Variants of an antibody Fv against toluene-4-monooxygenase system protein B

The target is bacterial toluene-4-monooxygenase system protein B: MALFPISSKFDGDFVLKLVAVDSENTIDEVAAAAAEHSVGIHVADQPGKVSRARAEGATEPFPRDMKLSETGLEPTDTVEFYFSEV

The starting Fv, numbered sequentially along its heavy (H:) and light (L:) chains, is: VH: QVQLQQSGPRLVRPSQTLSLTCAISGDSVTRKKVAWSWIRQSPSRGLEWLGRTYYTTSLRNDYAVSVKSRITVNPDTSRNQFTLQLNSVTPEDTALYYCARIPSPARRSPEELQNYWGQGTLVTVSS VL: QSALTQPASVSGSPGQSITISCTGTSSDVGDLDYVNWYQQHPDKAPKVLLYEASKRASGVSSRFSGSKSGNTASLTISGLQAEDQADYHCSSYAKGKAWVFGGGTKLTVL

The predicted pose of the binder on its target:
């Protein structure tokens, strides 16, 4: 278990947020953690959709059950989050 | 230009360790946002990903479940290469072995998206 | 059986278009994540054509295109040429860190 901070760029939020997660978290778990910092604060909730994550500037998301350690991300890298259809 | 050059024996006896080396030119084995991978190909199983080594803040390895108990992939930063060791081989490990640089999901640049493969090494496991 | 199913062979004439499918056969591959397509000529290493289902690798002709819908990815080759005769493989991320390949498709250009 290793602390892995990321810089969350949640779609619709105007501020990047530092989110502490674990290197062994799945992408779904990372997205949930990022959502706690943005959704219901500056970003409206979208029930029925899933939060996805992608590398900064990428067009395709990480697989939802991929571990953060498997992504090649480094601590403090910016990760983009957005709501997507299931 | 990135090039991968494979070396290693073409014949290995059953129960021994298969060892292959992939030398890298035009890039560094410690390059981030890519993974250094081993893939094999046989008529019965087709292409089969075996494992990879890659760097984030630390060295990491991922191995296919089918070989996880027998495989080790190691980088060698001083020689700019990476190796495959597959223990306790049987004739079912007979295959054409490739090394490759494959982009990681976190890649950010066009250069990191490039795929590079070695020339292939046919390894026969037989008495 | 492979977790990804491809037709064993397809054929077409020069100038035609053909499509090769890659279908997930188990929950382990889900909706197909990080789909790549590879071209392999005899006695050569595979060469990546498409990554992320539809993005062409550097230097790959626009005759190659890809799409994904549900658990099926498709590679389309338009304007078939003799040099397109090769084996074609798909790959996907599988649940639990495994990367898997389809069984491959032999394309014959008649």
């Amino acid at each position: 278990m290793a602390l892995f901070p990321i810089s969350s760029k949640f779609d619709g939020d105007f501020v990047l947020k530092l989110v502490a997660v674990d290197s062994e978290n799945t992408i779904d778990e990372v997205a949930a953690a990022a959502a706690e910092h943005s959704v219901g604060i500056h970003v409206a909730d979208q029930p029925g959709k899933v939060s996805r994550a992608r590398a900064e500037g990428a067009t395709e998301p990480f697989p939802r059950d991929m571990k953060l350690s498997e992504t090649g991300l480094e601590p403090t890298d910016t990760v983009e989050f957005y709501f997507s259809e299931v | 230009q990135v090039q991968l050059q494979q070396s290693g024996p073409r014949l290995v006896r059953p129960s021994q360790t298969l060892s292959l080396t992939c030398a890298i030119s035009g890039d560094s084995v410690t390059r981030k946002k890519v993974a250094w991978s081993w893939i094999r190909q046989s008529p019965s199983r087709g292409l089969e990903w075996l494992g990879r080594t890659y760097y984030t803040t630390s060295l990491r390895n991922d191995y296919a479940v089918s070989v996880k108990s027998r495989i080790t992939v190691n980088p060698d930063t001083s020689r700019n290469q990476f190796t495959l060791q597959l223990n306790s081989v049987t004739p079912e490990d007979t295959a054409l072995y490739y090394c490759a640089r494959i982009p990681s999901p976190a890649r950010r640049s066009p250069e990191e998206l490039q795929n590079y493969w070695g020339q292939g090494t046919l390894v026969t496991v037989s008495s | 059986q492979s977790a990804l199913t491809q037709p064993a062979s397809v054929s077409g004439s020069p100038g035609q278009s053909i499509t090769i499918s890659c279908t997930g056969t188990s929950s382990d591959v889900g909706d197909l994540d990080y789909v790549n397509w590879y071209q392999q000529h005899p006695d050569k290493a595979p060469k990546v054509l498409l990554y992320e289902a539809s993005k062409r690798a550097s230097g790959v002709s626009s005759r190659f295109s890809g799409s994904k819908s549900g658990n099926t990815a498709s590679l389309t080759i338009s304007g078939l040429q003799a040099e397109d005769q090769a084996d074609y493989h798909c790959s996907s991320y599988a649940k639990g860190k495994a990367w898997v390949f389809g069984g491959g498709t032999k394309l014959t250009v008649l």

All structures here are computed, and every verdict on binding is a prediction rather than a measurement.

The first variant puts leucine in place of H:Arg108, in CDR-H3, and is expected to be a weaker binder than the starting design. The arginine forms a salt bridge with target Asp77, whereas the leucine variant cannot be placed reliably on the target. A purely hydrophobic side chain may be a poor neighbor for this acidic patch. The starting design remains the current lead.

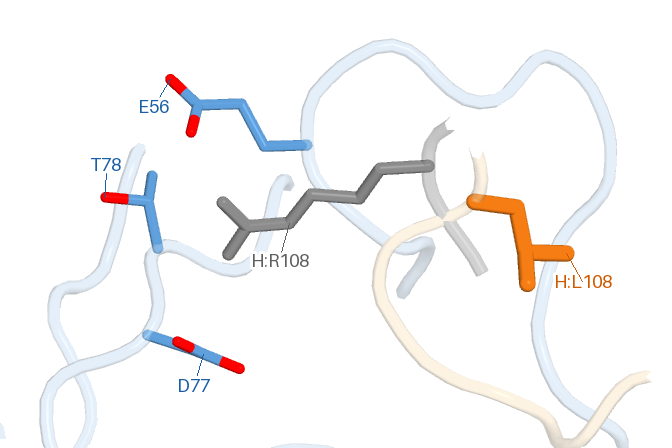
Leucine (orange) in place of H:Arg108 (gray), overlaid on the earlier pose, with target Glu56, Asp77 and Thr78 in blue. Throughout, dashed lines are the polar contacts of just the one model drawn; the discussion ignores those that don't recur across predictions.

With valine in place of H:Thr56, in CDR-H2, the Fv outperforms the starting design in silico. Threonine lies against target Gly72; valine keeps that contact and adds one with target Phe4. The two side chains have nearly the same shape, but valine has a methyl group where threonine has a hydroxyl, which probably suits the nonpolar ring better. This variant becomes the current lead.

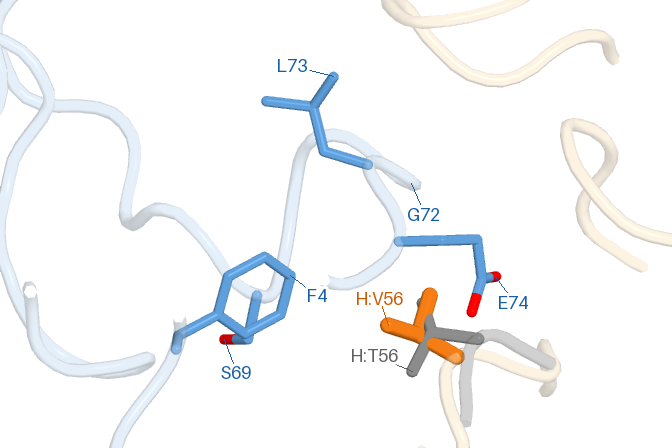
Valine in place of H:Thr56, with target Phe4, Ser69 and Gly72.

Next door, histidine in place of H:Thr57 underperforms the current lead in silico. Both residues rest against target Pro75, but the surrounding contacts shift: H:Tyr54 now leans on target Ser69, and H:Val56 loses target Gly72. The larger ring seems to disturb the loop's fit without finding a new partner of its own.

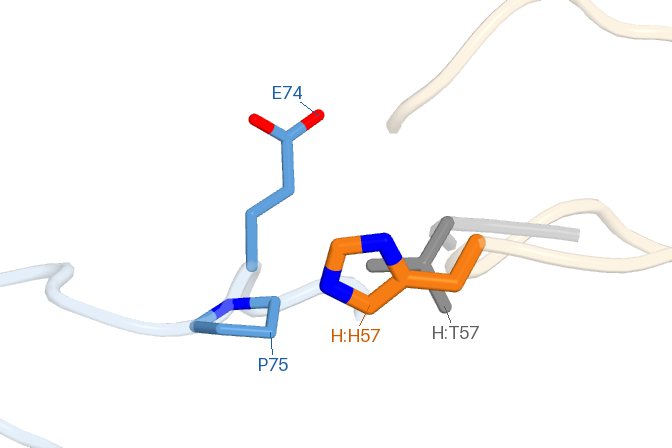
Histidine in place of H:Thr57, beside target Glu74 and Pro75.

Lysine in place of H:Thr57 is expected to make a much weaker binder. Threonine's contact with target Pro75 gives way to an uncertain binding arrangement, so there are no new contacts to interpret. A long, charged side chain may be hard to accommodate where a compact one meets the proline ring. Threonine stays.

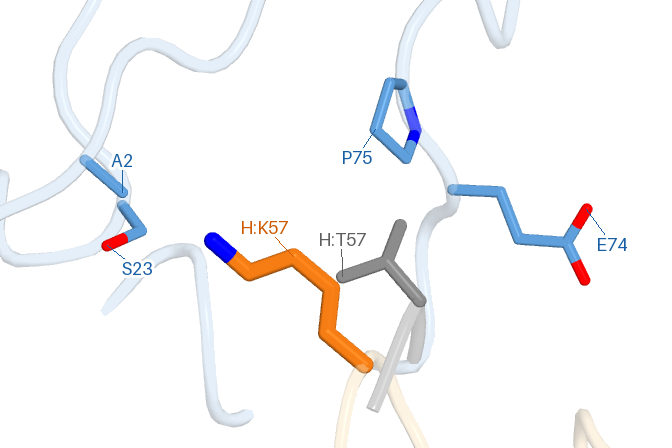
Lysine in place of H:Thr57, with target Ala2, Ser23, Glu74 and Pro75.

Further along CDR-H2, histidine in place of H:Arg60 performs about as well as the current lead in silico. In this lead the arginine only lies against target Ser69, without the salt bridge to target Glu24 seen in the starting design. Histidine just grazes the same serine. Little appears to be lost or gained, and arginine is retained.

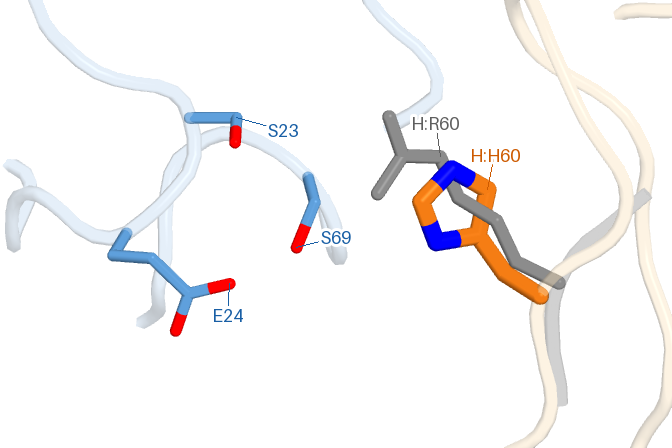
Histidine in place of H:Arg60, with target Ser23, Glu24 and Ser69.

Tyrosine in place of H:Ala106, in CDR-H3, underperforms by a wide margin in silico. The alanine nestles among target Phe62, Gly72 and Leu73, while its backbone hydrogen-bonds to the backbone of target Thr71. With tyrosine, no dependable complex emerges. Backbone pairing requires a close approach, so the likely problem is a lack of room for the aromatic ring.

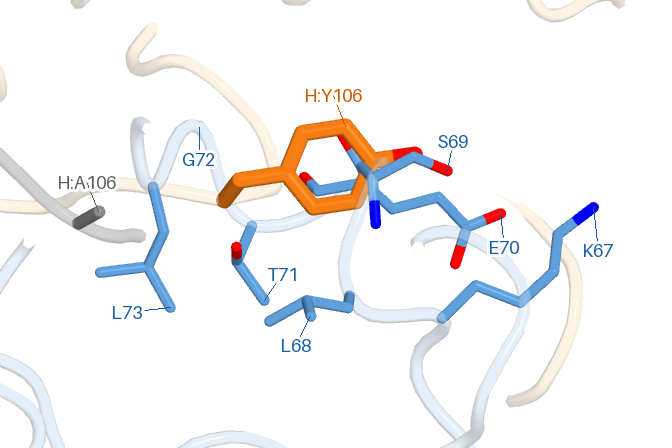
Tyrosine in place of H:Ala106, overlaid on the earlier pose, with target Lys67 through Leu73.

Asparagine in place of H:Arg108 leaves predicted binding essentially unchanged. In the current lead the arginine forms its salt bridge with target Glu56, and asparagine makes no lasting contact at all. The salt bridge therefore looks dispensable here. The earlier leucine may have suffered more from its hydrophobicity than from the missing charge, although it was tested in a slightly different design. Arginine is kept.

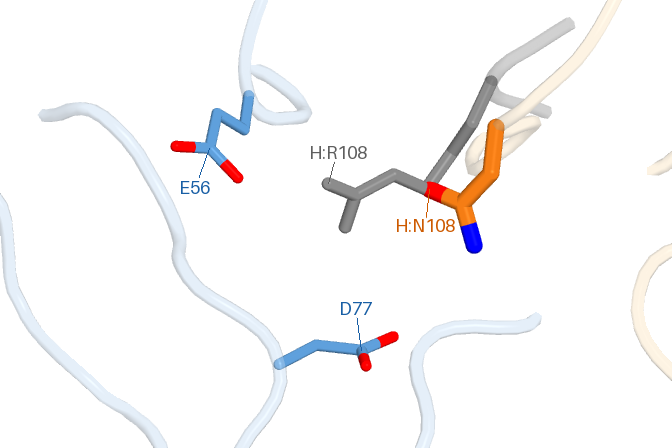
Asparagine in place of H:Arg108, with target Glu56 and Asp77.

A variant with phenylalanine in place of H:Arg60 is expected to be a weaker binder. The ring keeps arginine's contact with target Ser69 and also reaches target Ser23. Meanwhile H:Tyr54 settles against target Ser69 and H:Val56 loses target Gly72, the same shift seen with histidine at H:57. A hydrophobic ring beside polar serines probably offers too little to offset that rearrangement.

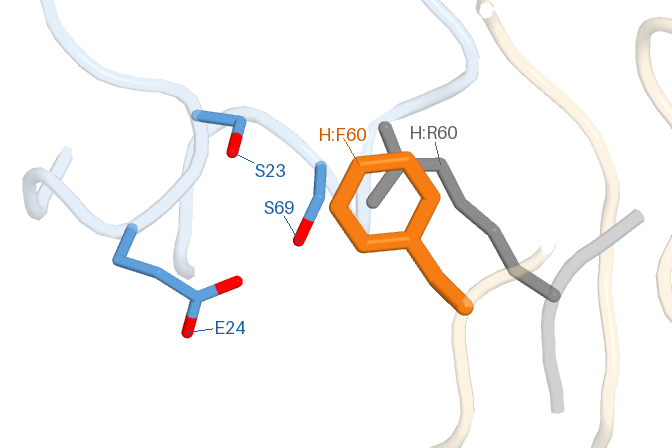
Phenylalanine in place of H:Arg60, near target Ser23, Glu24 and Ser69.

In CDR-H1, glutamate in place of H:Lys33 severely underperforms in silico. Lysine donates a hydrogen bond to the backbone of target Gly72 and forms a salt bridge with target Asp77. Glutamate can do neither, and the variant finds no well-defined position on the target. Repulsion from target Asp77 and nearby Glu74 plausibly adds to the cost.

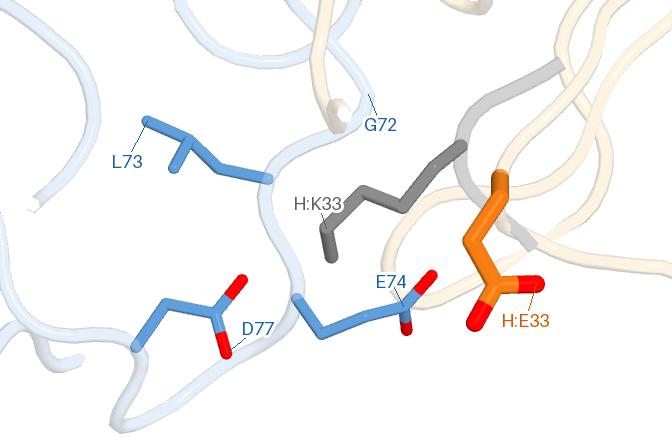
Glutamate in place of H:Lys33, overlaid on the earlier pose, with target Gly72, Glu74 and Asp77.

In CDR-L3, tyrosine in place of L:Lys97 is expected to give a stronger binder. The lysine has no consistent partner, but tyrosine lies against target Met66 and Glu70. Elsewhere, L:Tyr93 gains a hydrogen bond to target Asp65, L:Tyr34 meets target Glu60, and H:Lys33 trades its hydrogen bond to target Gly72 for a salt bridge with target Glu74. The broad ring probably covers the methionine better than a flexible, charged chain can, and the other adjustments may contribute. The current lead now carries both H:Val56 and L:Tyr97.

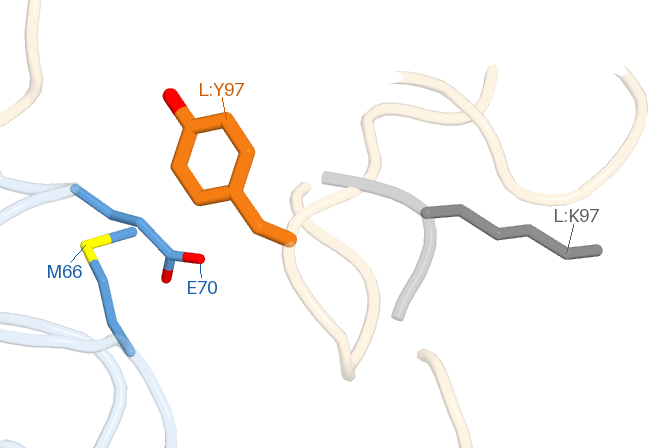
Tyrosine in place of L:Lys97, with the previous binder overlaid on the new pose beside target Met66 and Glu70.

Leucine in place of H:Pro105, in CDR-H3, outperforms that lead in silico. Proline touches target Phe62, Met66 and Thr71. Leucine keeps the hydrophobic contacts with the phenylalanine and methionine, and its backbone forms a hydrogen bond with that of the threonine. Unlike proline, leucine has a backbone NH and more freedom to adjust, which may permit this pairing while its side chain fits the nonpolar patch. In addition, L:Tyr34 gains hydrogen bonds to the backbone of target Glu60 and Pro61 and rests against the latter, while H:Lys33 loses its salt bridge with target Glu74. H:Leu105 joins the current lead.

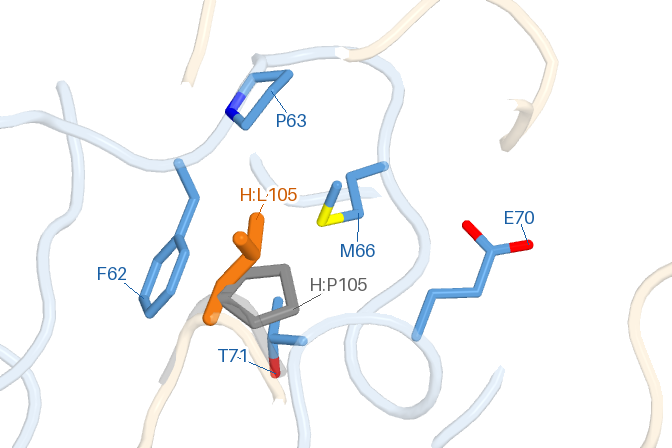
Leucine in place of H:Pro105, with target Phe62, Met66 and Thr71.

Histidine in place of H:Arg60, now made in this lead, underperforms in silico. Here the arginine forms a salt bridge with target Glu24 as well as touching target Ser69, and histidine preserves only the serine contact. H:Tyr54 also comes against that serine, while L:Gly96 loses a backbone hydrogen bond to target Asp65 and L:Tyr97 loses target Met66. The same change was neutral when the salt bridge was absent, which suggests that its cost depends on what the arginine is doing in the design at hand.

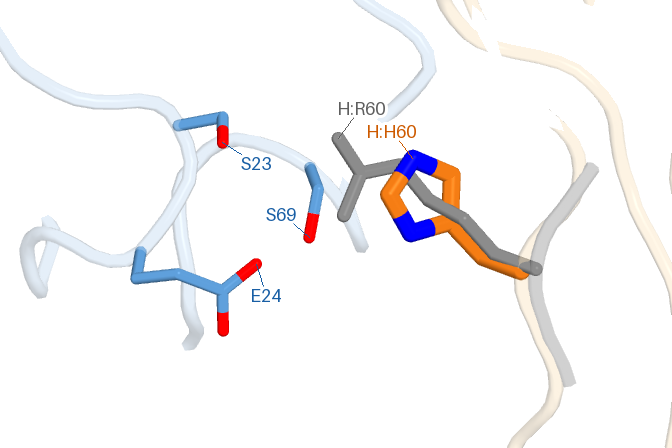
Histidine in place of H:Arg60, beside target Ser23, Glu24 and Ser69.

With asparagine in place of H:Val56, the Fv is expected to be a far weaker binder. Valine now sits against target Phe4, Ser69 and Gly72, and asparagine exchanges all of this for a hydrogen bond to the backbone of target Leu73. The light chain gains contacts from L:Glu52 to target Glu60 and from L:Tyr97 to target Lys67, but loses its hydrogen bonds to target Asp65 and the contact of L:Tyr97 with target Met66. As with threonine, a polar group seems less suitable here than a nonpolar one.

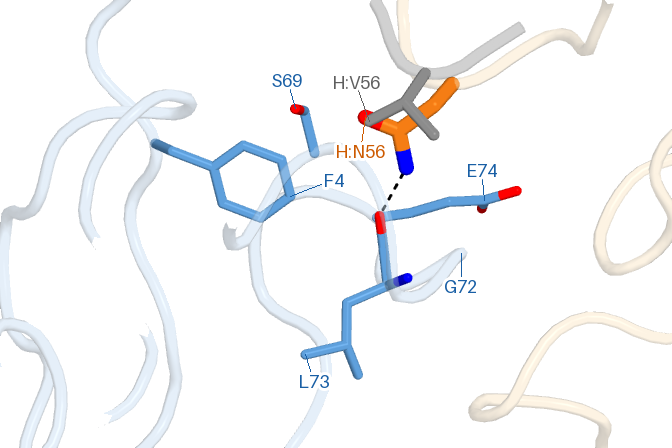
Asparagine in place of H:Val56, with target Phe4, Ser69, Gly72 and Leu73.

Phenylalanine in place of H:Val56 underperforms heavily in silico. The ring still touches target Phe4 and Ser69, but it leaves target Gly72 and reaches target Ser23 and Leu68. Its neighbors lose their hold: H:Arg52 no longer hydrogen-bonds to the backbone of target Glu70, H:Tyr54 leaves that same residue, and H:Thr57 leaves target Pro75. The extra bulk appears to displace CDR-H2, so size seems to matter here along with hydrophobicity. Valine stays.

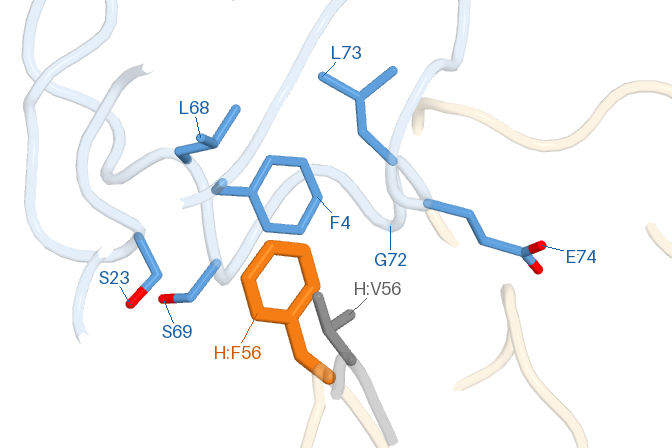
Phenylalanine in place of H:Val56, with target Phe4, Ser23, Leu68, Ser69 and Gly72.

Near the base of CDR-H3, proline in place of H:Ile102 is expected to produce a much weaker binder. The isoleucine has no persistent contact with the target, yet the variant cannot be positioned with any certainty. Proline restricts the backbone and removes an NH group, so it may distort the loop that presents H:Leu105 and H:Ala106.

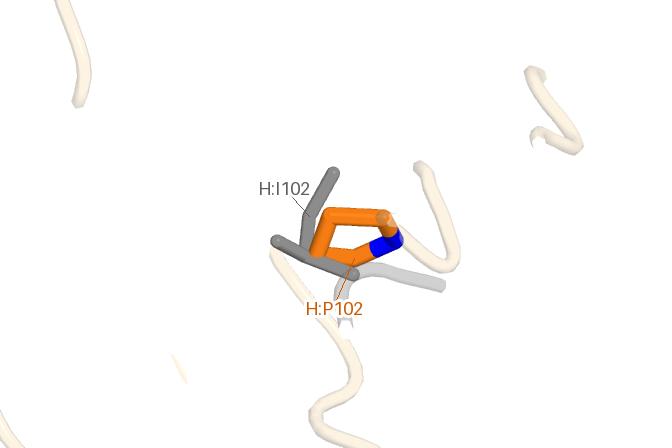
Proline in place of H:Ile102, overlaid on the earlier pose, with no target residue close enough to show.

Phenylalanine in place of H:Thr57 underperforms the current lead in silico. It keeps the contact with target Pro75 and adds target Ala2 and Phe4, while H:Arg108 gains a salt bridge with target Asp77. However, L:Tyr93 and L:Gly96 both lose their hydrogen bonds to target Asp65. Making room for the ring may shift the Fv enough that the light chain's losses outweigh the local gains.

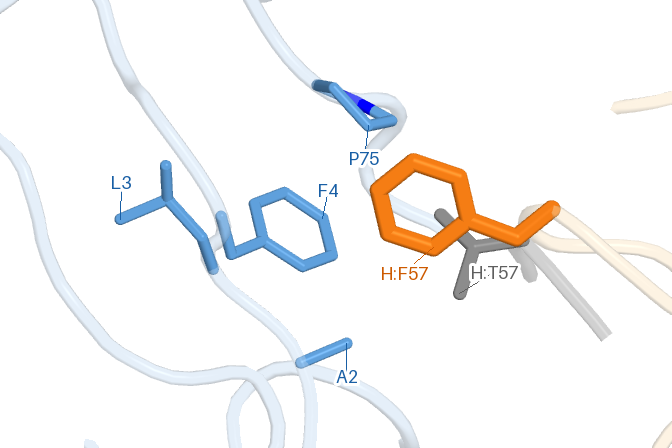
Phenylalanine in place of H:Thr57, with target Ala2, Leu3, Phe4 and Pro75.

A variant with tyrosine in place of H:Leu113, in CDR-H3, is expected to be a far weaker binder. Neither residue engages the target consistently, and the only other difference is that L:Asp33 no longer lies near the like-charged target Glu60, which should if anything help. The contacts do not explain this result, though an effect on the loop's internal support is possible.

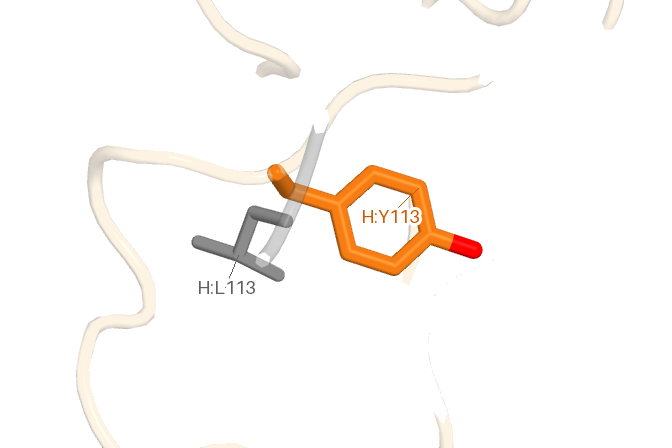
Tyrosine in place of H:Leu113, with no target residue near enough to draw.

Isoleucine in place of H:Leu105 greatly underperforms in silico. It touches target Phe62, Met66 and Thr71, as proline did, but lacks leucine's backbone hydrogen bond to the threonine. Isoleucine has a backbone NH too, so that group alone is not enough. Its side chain branches at the beta carbon, right beside the main chain, and may hinder the geometry that the pairing needs. Leucine is kept.

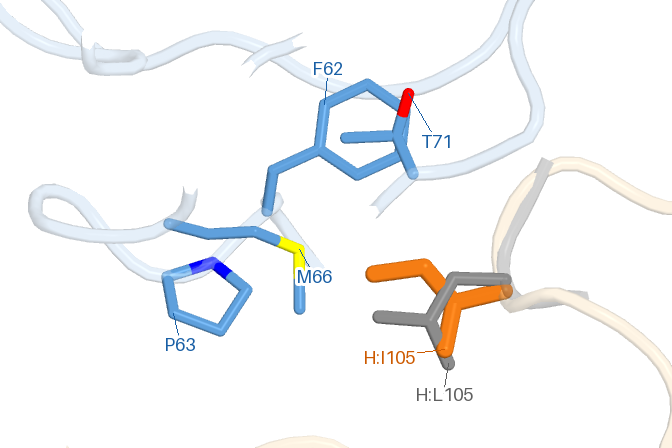
Isoleucine in place of H:Leu105, with target Phe62, Pro63, Met66 and Thr71.

The best design overall combines valine in place of H:Thr56, leucine in place of H:Pro105 and tyrosine in place of L:Lys97. It is expected to be a much stronger binder than the starting design, and its interface is predicted with confidence.

Its sequence is: VH: QVQLQQSGPRLVRPSQTLSLTCAISGDSVTRKKVAWSWIRQSPSRGLEWLGRTYYVTSLRNDYAVSVKSRITVNPDTSRNQFTLQLNSVTPEDTALYYCARIPSLARRSPEELQNYWGQGTLVTVSS VL: QSALTQPASVSGSPGQSITISCTGTSSDVGDLDYVNWYQQHPDKAPKVLLYEASKRASGVSSRFSGSKSGNTASLTISGLQAEDQADYHCSSYAKGYAWVFGGGTKLTVL

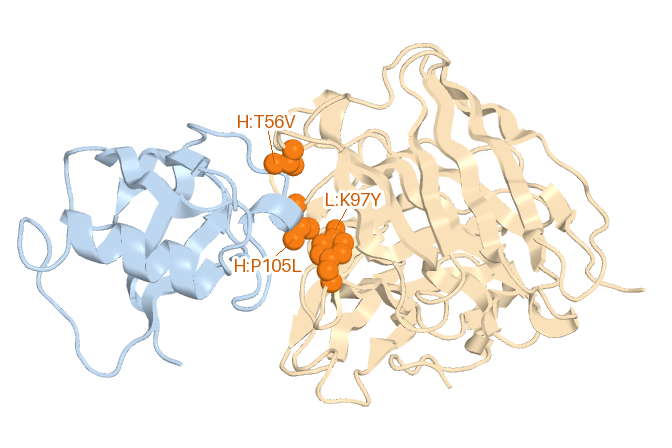
The whole final complex, with the target in pale blue, the binder in pale orange and the side chains that differ from the start as orange spheres.

Against this target, the predictions favor a binder that covers target Phe62, Pro63 and Met66 with nonpolar and aromatic side chains while pairing with the backbone of target Thr71. Leucine at H:105 and a small residue, alanine, at H:106 combine hydrophobic contact with that pairing. Tyrosines at L:34, L:93 and L:97 extend the coverage, with L:Tyr93 and L:Gly96 hydrogen-bonding to target Asp65. In CDR-H2, the preference is for compact, hydrophobic valine at H:56, beside target Phe4 and Gly72, and a modest side chain such as threonine at H:57, against target Pro75. Positive charge is favored at H:33, facing target Asp77, and at H:60 when it can reach target Glu24, while H:108 tolerates a neutral polar residue.

The predictions disfavor bulky side chains at H:56, H:57 and H:106, polar ones at H:56, negative charge at H:33, and hydrophobic replacements at H:60 and H:108. They also argue against proline or isoleucine at H:105, and for preserving H:Ile102 and H:Leu113, where the changes tried are very costly even though neither residue holds on to the target directly.